# Mutating a nanobody against [ribosomal protein bS18]-alanine N-acetyltransferase

The target is [ribosomal protein bS18]-alanine N-acetyltransferase from Pseudomonadota.

Target sequence: MTEADLDAVLKIEYAAFSHPWTRGIFQDALKSYECWLMFEGGQQVGHGVIQVILDEAHLLNITVKPQNQGRGLGLRLLEYLMTRARERRALECFLEVRASNGAAYRLYERYGFNEVGRRRDYYPTAGGREDALVMVCTLLD

Starting nanobody, numbered sequentially: QVQLVESGGGLVQAGGSLRLSCAASGFEYGPIVIAWYRQAPGKEREWVAAIFVYSGSLKYADSVKGRFTISRDNAKNTVYLQMNSLKPEDTAVYYCYVSTLLSYWGQGTQVTVSA

Folding the sequences together gives this model.
Amino acid sequence: MTEADLDAVLKIEYAAFSHPWTRGIFQDALKSYECWLMFEGGQQVGHGVIQVILDEAHLLNITVKPQNQGRGLGLRLLEYLMTRARERRALECFLEVRASNGAAYRLYERYGFNEVGRRRDYYPTAGGREDALVMVCTLLD
Amino acid sequence: QVQLVESGGGLVQAGGSLRLSCAASGFEYGPIVIAWYRQAPGKEREWVAAIFVYSGSLKYADSVKGRFTISRDNAKNTVYLQMNSLKPEDTAVYYCYVSTLLSYWGQGTQVTVSA
């Protein structure tokens, strides 16, 4: 992913989320984190952002175009991002997920993530805030 | 408006101690990683110590283990680096780093350790 990709990335991001990442958040991520595009058949279908610091990885964003969801693309993108974390020598990967996002929670759980914590009132909503669930996956194999 | 303000640097003799502080303000999102990095002249910036918020882990570079201690005071939004048994090799600009969704760096504070 580069600066030139952000218009297309934001189109997908805004279609997928009620509280999407802003252009500014992606611009900072490009300077600081690994940012990847996913293509299927020459079409951009998603993106992901991981942070690796020392031996700990954080999955910050994983997004599949709404029209392409339910086809296993989320799992394929997750597998690639976890491969990147392993190549960067991370021993564990952490993520946060909205307590209300059952589909994402089930995806992470099926991959091998386990819930280990909760951050109260972390994410904005239309009427206030909601909790983040904290999940971890061990990358040693 | 996010601000990271380091203080506590200076000149100290080998074997001495310094405590660096980093006052953090203006964050919209909670931290994920809180760290100190340093950069000596002609060298790449290297990590020194880190607090990983999710795991609760404290981590130290091998070169500073047993001598340096990272801590935080959540009530004051302040991060500390206690540096004991300082060596000339510890001479560097020390940077405060905080990661949320966004990454933030302080301006740096000079630490000089004389023989």

All structures and changes in binding are computed, not measured.

## Round 1: I32T/Y97W

Binder I32 rests against target H58, and binder Y97 against target I53. Bearing I32T/Y97W, the binder is predicted to bind with about unchanged strength. W97 keeps its partner while T32 only grazes the target, suggesting that isoleucine is dispensable here. The starting sequence remains the working design, since only improvements are carried forward.

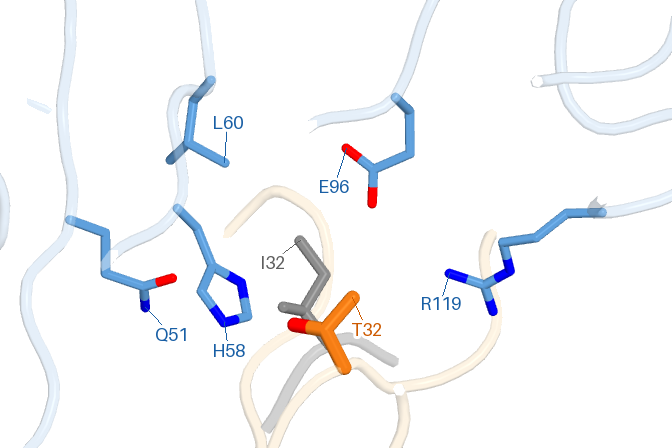
I32T, with the old side chain gray, the new one orange, and target residues including H58, E96 and R119 blue. In every panel, a dashed line is a polar contact in that particular model; the text follows the consensus of the predictions, so the two can differ.

## Round 2: I32K/S103V

Binder I32 touches target H58, while S103 in CDR3 hydrogen-bonds to target D28 and Y33. The model says I32K/S103V strengthens the interface, and both mutations enter the working design. K32 still touches target H58, and V103 lies against target S32 and Y33. Binder G30 and Y54 gain hydrogen bonds to target R119, which may help, though neither mutation can be credited alone.

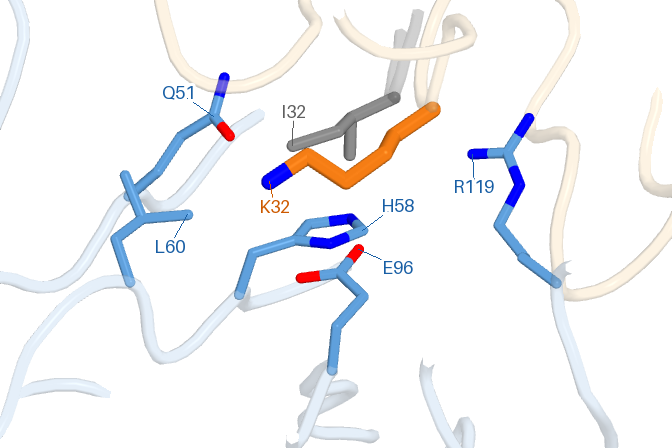
I32K beside target H58, E96 and R119.

## Round 3: Y54F/L102F

Binder Y54 nestles against target H58, F94 and V134 and hydrogen-bonds to target E96 and R119; binder L102 touches target I25. Should Y54F/L102F be adopted, the target is predicted to be held far more weakly. F54, lacking the hydroxyl, loses both bonds, while F102 reaches target D28. Either the lost bonds or the added bulk could contribute.

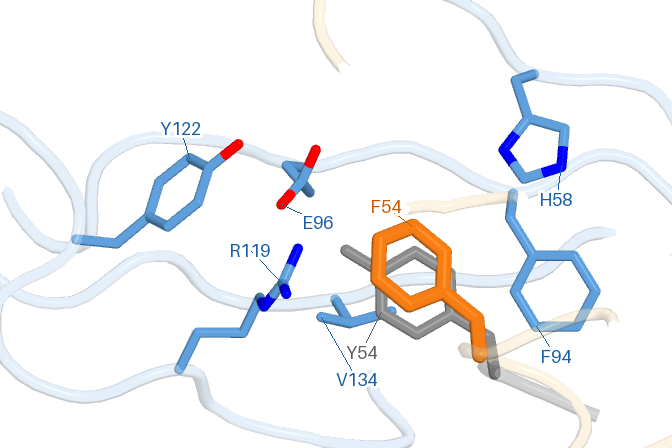
Y54F beside target F94, E96 and R119.

## Round 4: Y29H/Y54W

Binder Y29 leans on target Y122, and binder Y54 bridges target E96 and R119. If Y29H/Y54W is made, predicted binding is worse. H29 keeps its contact, but W54 forms neither hydrogen bond, and binder P31 loses its backbone bond to target R119. The larger indole may fit poorly.

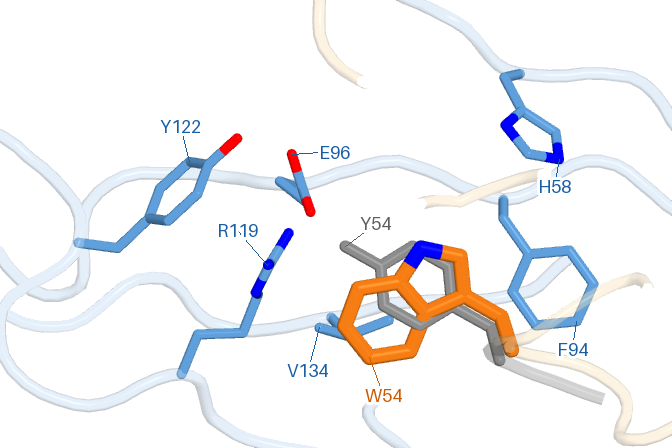
Y54W beside target F94, E96 and R119.

## Round 5: Y54L/V103P

Binder Y54 bonds to target E96 and R119; binder V103 meets target S32 and Y33. With Y54L/V103P, the binder is expected to bind about as tightly, so the working design stands. Most packing survives, and binder K32 gains a hydrogen bond to target Y122. The tyrosine's bonds vanish, so their loss can apparently be tolerated or offset.

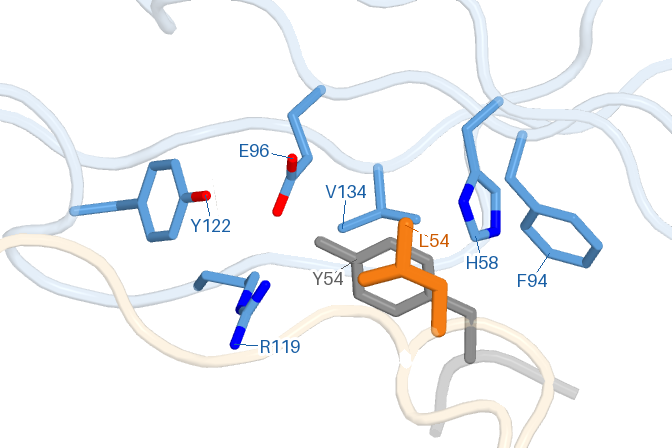
Y54L beside target F94, E96 and V134.

## Round 6: I34M/V53I

Neither I34 nor V53 of the binder makes lasting contact with the target. Of the working design and the I34M/V53I variant, the better predicted binder is the variant, which takes its place. The new side chains make no steady contact either, so contacts do not explain the gain. They might influence how CDR1 and CDR2 sit.

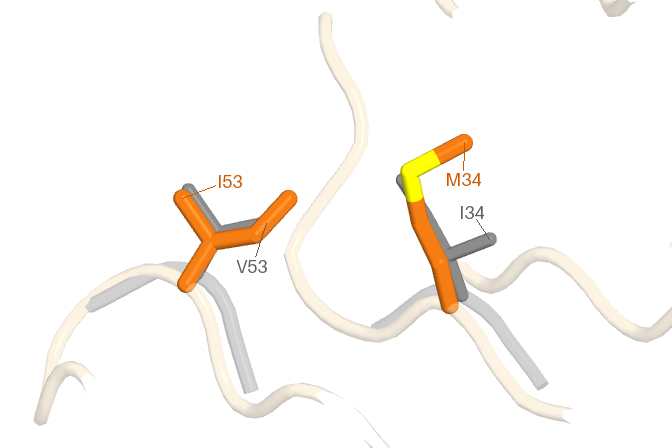
I34M/V53I, with no target residue near enough to draw.

## Round 7: Y29W/L102Y

Binder Y29 now lies along target Y122, Y123 and P124, and binder L102 against target D28. Bearing Y29W/L102Y, the binder is predicted to bind less strongly. W29 loses target P124, while Y102 adds target I25. Larger rings may match one or both surfaces less well.

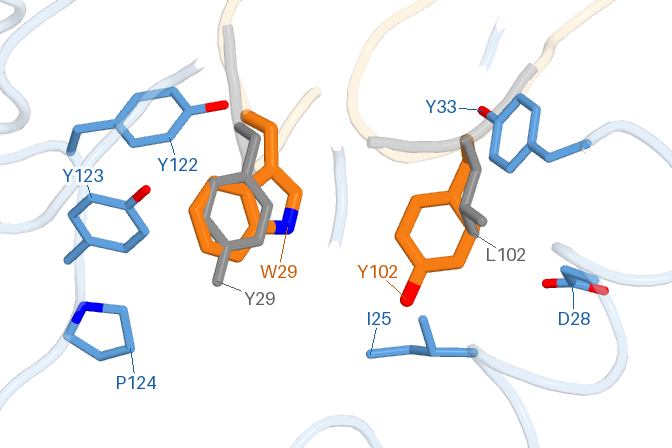
Y29W/L102Y with target I25, D28, Y122 and P124.

## Round 8: F52R/S99V

Binder F52 covers target L54 and E56, and binder S99 hydrogen-bonds to target Q51. The model says F52R/S99V greatly weakens the interface. R52 forms a salt bridge with target D55 but leaves target L54; V99 trades its hydrogen bond for contact with target I53. The new charge pair seems unable to repay the lost packing and bonding.

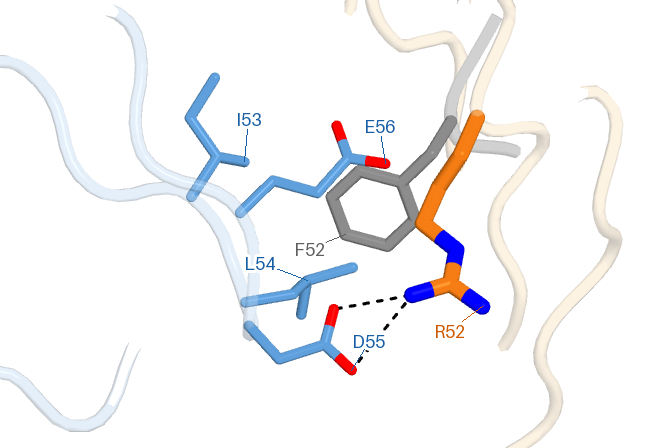
F52R beside target L54, D55 and E56.

## Round 9: Y54F/K59Y

Binder Y54 bonds to target E96 and R119, while binder K59 forms a salt bridge with target D55. Should Y54F/K59Y be adopted, a much weaker hold on the target is predicted. Both new rings touch the old partners, but the hydrogen bonds and salt bridge disappear. Their combined loss is a plausible cause.

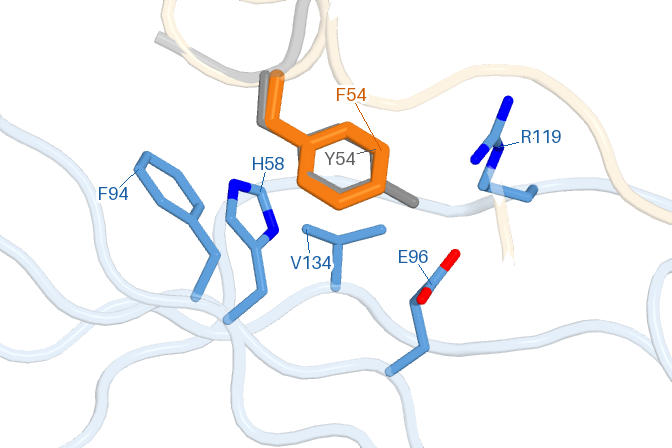
Y54F beside target H58, E96 and R119.

## Round 10: S55L/L101W

Binder S55 hydrogen-bonds to target E56 and touches target F94; binder L101 sits against target W21 and I25. If S55L/L101W is made, predicted binding is far worse. L55 loses the hydrogen bond, while W101 keeps the old contacts. Depriving the carboxylate of its partner may be costly, as may the tryptophan's bulk.

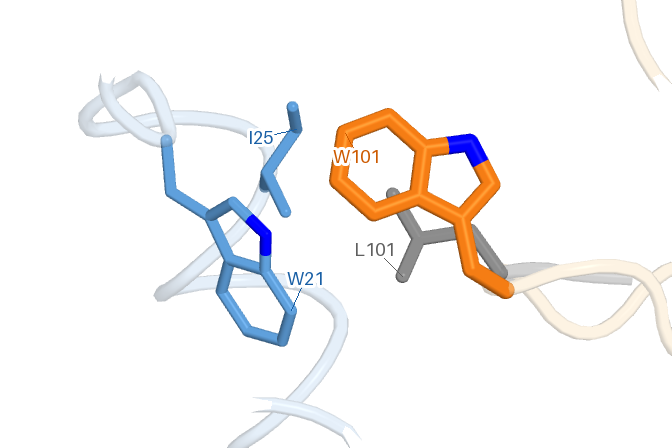
L101W beside target W21 and I25.

## Round 11: Y54Q/V103S

Binder Y54 spans the patch around target F94, and binder V103 touches target Y33. With Y54Q/V103S, the binder is expected to bind less tightly. Q54 retains only target F94 and a bond to target E96, while S103 hydrogen-bonds to target Y33. Polar contacts seem a poor substitute for the lost packing.

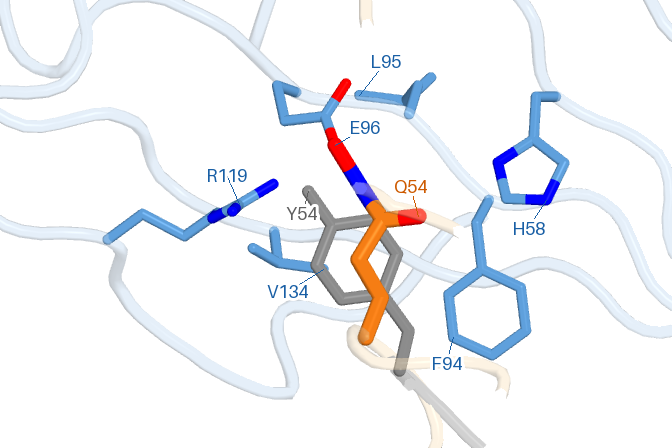
Y54Q beside target F94, E96 and R119.

## Round 12: A50I/L102I

Binder A50 scarcely reaches target L54, and binder L102 touches target D28. Of the two designs, the A50I/L102I variant is the better predicted binder and becomes the working design. I50 now presses against target L54, I102 adds target I25, and binder K32 forms a salt bridge with target E96. Fuller hydrophobic packing and the charge pair probably help, though the mutations' shares are unknown.

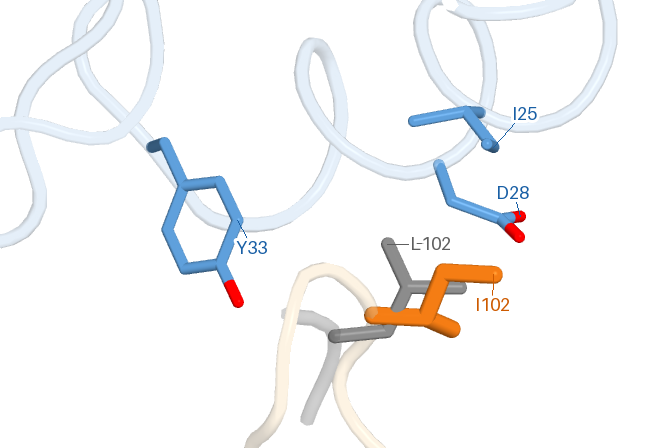
L102I beside target I25, D28 and Y33.

## Round 13: V33L/F52Y

Binder V33 and F52 both touch target I53, and F52 also meets target E56. Bearing V33L/F52Y, the binder is predicted to bind less strongly. L33 keeps its partner, while Y52 hydrogen-bonds to the backbone of target I53 and D55. Those bonds may not repay the cost of removing the hydroxyl from water.

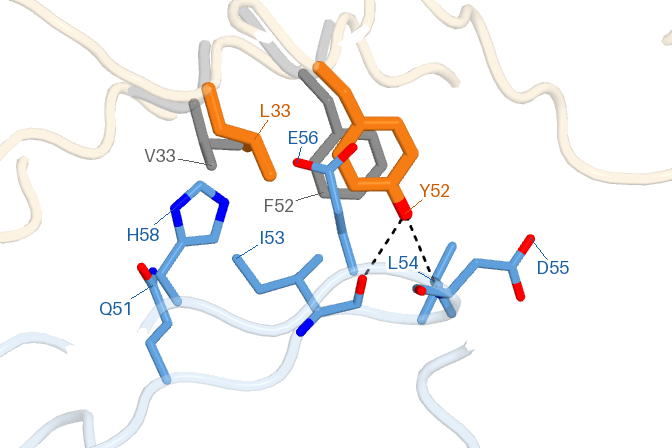
V33L/F52Y beside target I53, D55 and E56.

## Round 14: V33T/Y97F

Binder V33 and Y97 share contact with target I53. The model says V33T/Y97F leaves the interface about as strong, and the working design is unchanged. Both replacements keep that contact, suggesting that shape matters more here than a hydroxyl.

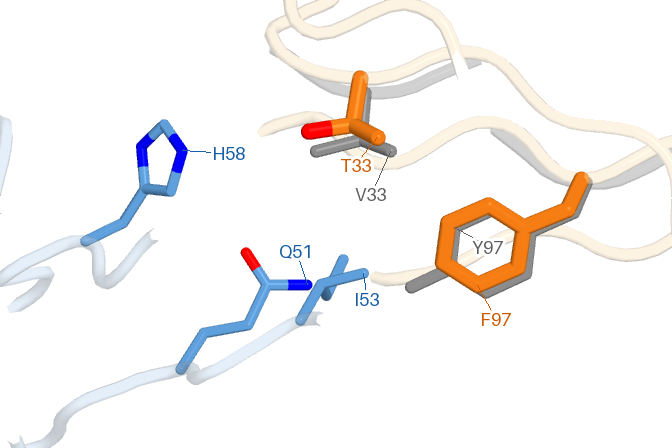
V33T/Y97F beside target Q51, I53 and H58.

## Round 15: Y54E/Y97H

Binder Y54 bonds to target E96 and R119, and binder Y97 rests on target I53. Should Y54E/Y97H be adopted, the target is expected to be held more weakly. E54 forms a salt bridge with target R119 but lies near the negative target E96, while H97 nearly loses contact. Repulsion and poorer packing may outweigh the bridge.

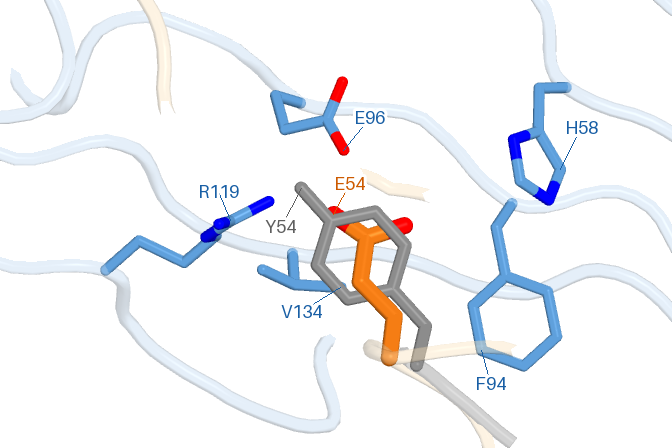
Y54E beside target F94, E96 and R119.

## Round 16: S99D/T100V

Binder S99 bonds to target Q51, and binder T100 brushes target Y33. If S99D/T100V is made, predicted binding is worse. D99 adds a bond to target Y33, but binder L101 loses its own, binder K32 loses its salt bridge, and V100 makes no lasting contact. These losses, or partial burial of the new charge, could be responsible.

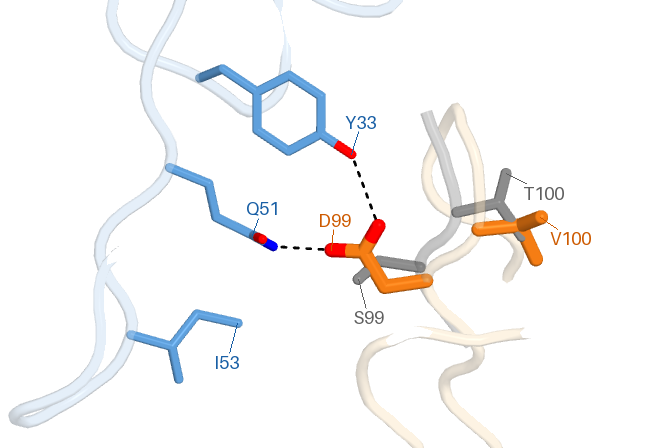
S99D/T100V beside target Y33, Q51 and I53.

## Round 17: Y29I/Y54W

Binder Y29 touches target Y122 and P124; binder Y54 links target E96 and R119. With Y29I/Y54W, the binder is expected to bind less tightly. I29 loses target P124, and although W54 bonds to target E96, neither it nor binder G30 bonds to target R119. Looser anchoring of CDR1 may contribute.

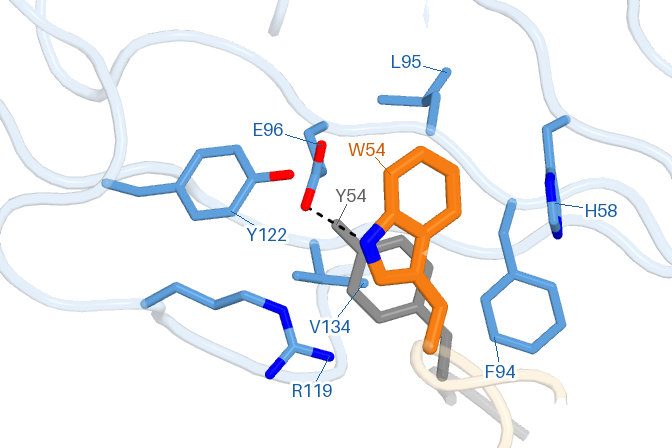
Y54W beside target F94, L95, E96 and R119.

## Round 18: G30M/T100Y

Binder G30 bonds through its backbone to target R119, and binder T100 grazes target Y33. Of the working design and the G30M/T100Y variant, the better predicted binder is the working design. M30 keeps its bond and Y100 skims target Y122, but binder E28 and P31 lose backbone bonds to target R129 and R119, respectively. Replacing the flexible glycine may distort CDR1.

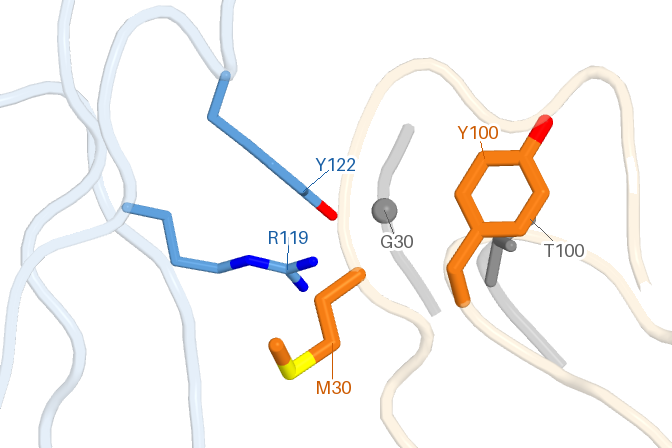
G30M/T100Y beside target R119 and Y122.

## The final design

The best design carries I32K/I34M/A50I/V53I/L102I/S103V. It is predicted to bind far better than the starting nanobody, and its interface is modelled with confidence.

Final sequence: QVQLVESGGGLVQAGGSLRLSCAASGFEYGPKVMAWYRQAPGKEREWVAIIFIYSGSLKYADSVKGRFTISRDNAKNTVYLQMNSLKPEDTAVYYCYVSTLIVYWGQGTQVTVSA

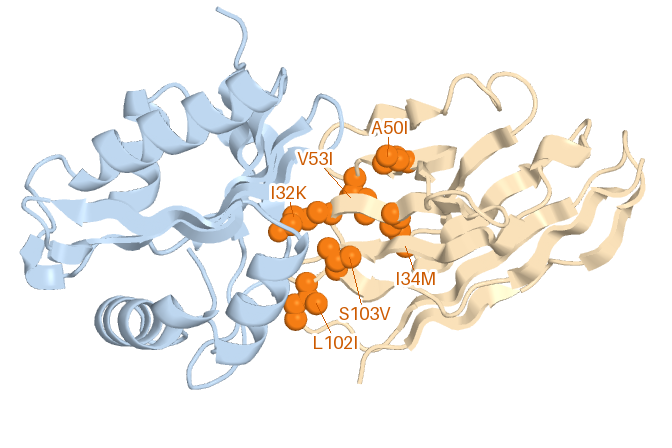
The final complex, with the target pale blue, the binder pale orange and the mutated side chains as orange spheres.

## What this target wants from a binder

The predictions favor moderately sized hydrophobic side chains: binder I50 on target L54, and binder L101, I102 and V103 across target W21, I25 and Y33. Target I53 accepts valine or threonine at binder position 33 and tyrosine or phenylalanine at 97, alongside binder F52. Binder M34 and I53 are favored as a pair despite lacking steady target contacts.

The favored polar pairings are binder K32 with target E96, binder K59 with target D55, and binder S55 and S99 with target E56 and Q51, respectively. In CDR1, Y29 covers target Y122 and P124, while the G30 and P31 backbone holds target R119. Binder Y54 combines packing around target F94 with hydrogen bonds; among its replacements, only leucine, paired with V103P, keeps pace.

The predictions argue against aromatic rings at binder positions 101 and 102, acids at 54 and 99, and arginine or tyrosine at 52. Because every mutation is tested with a partner, each single-position preference remains an inference.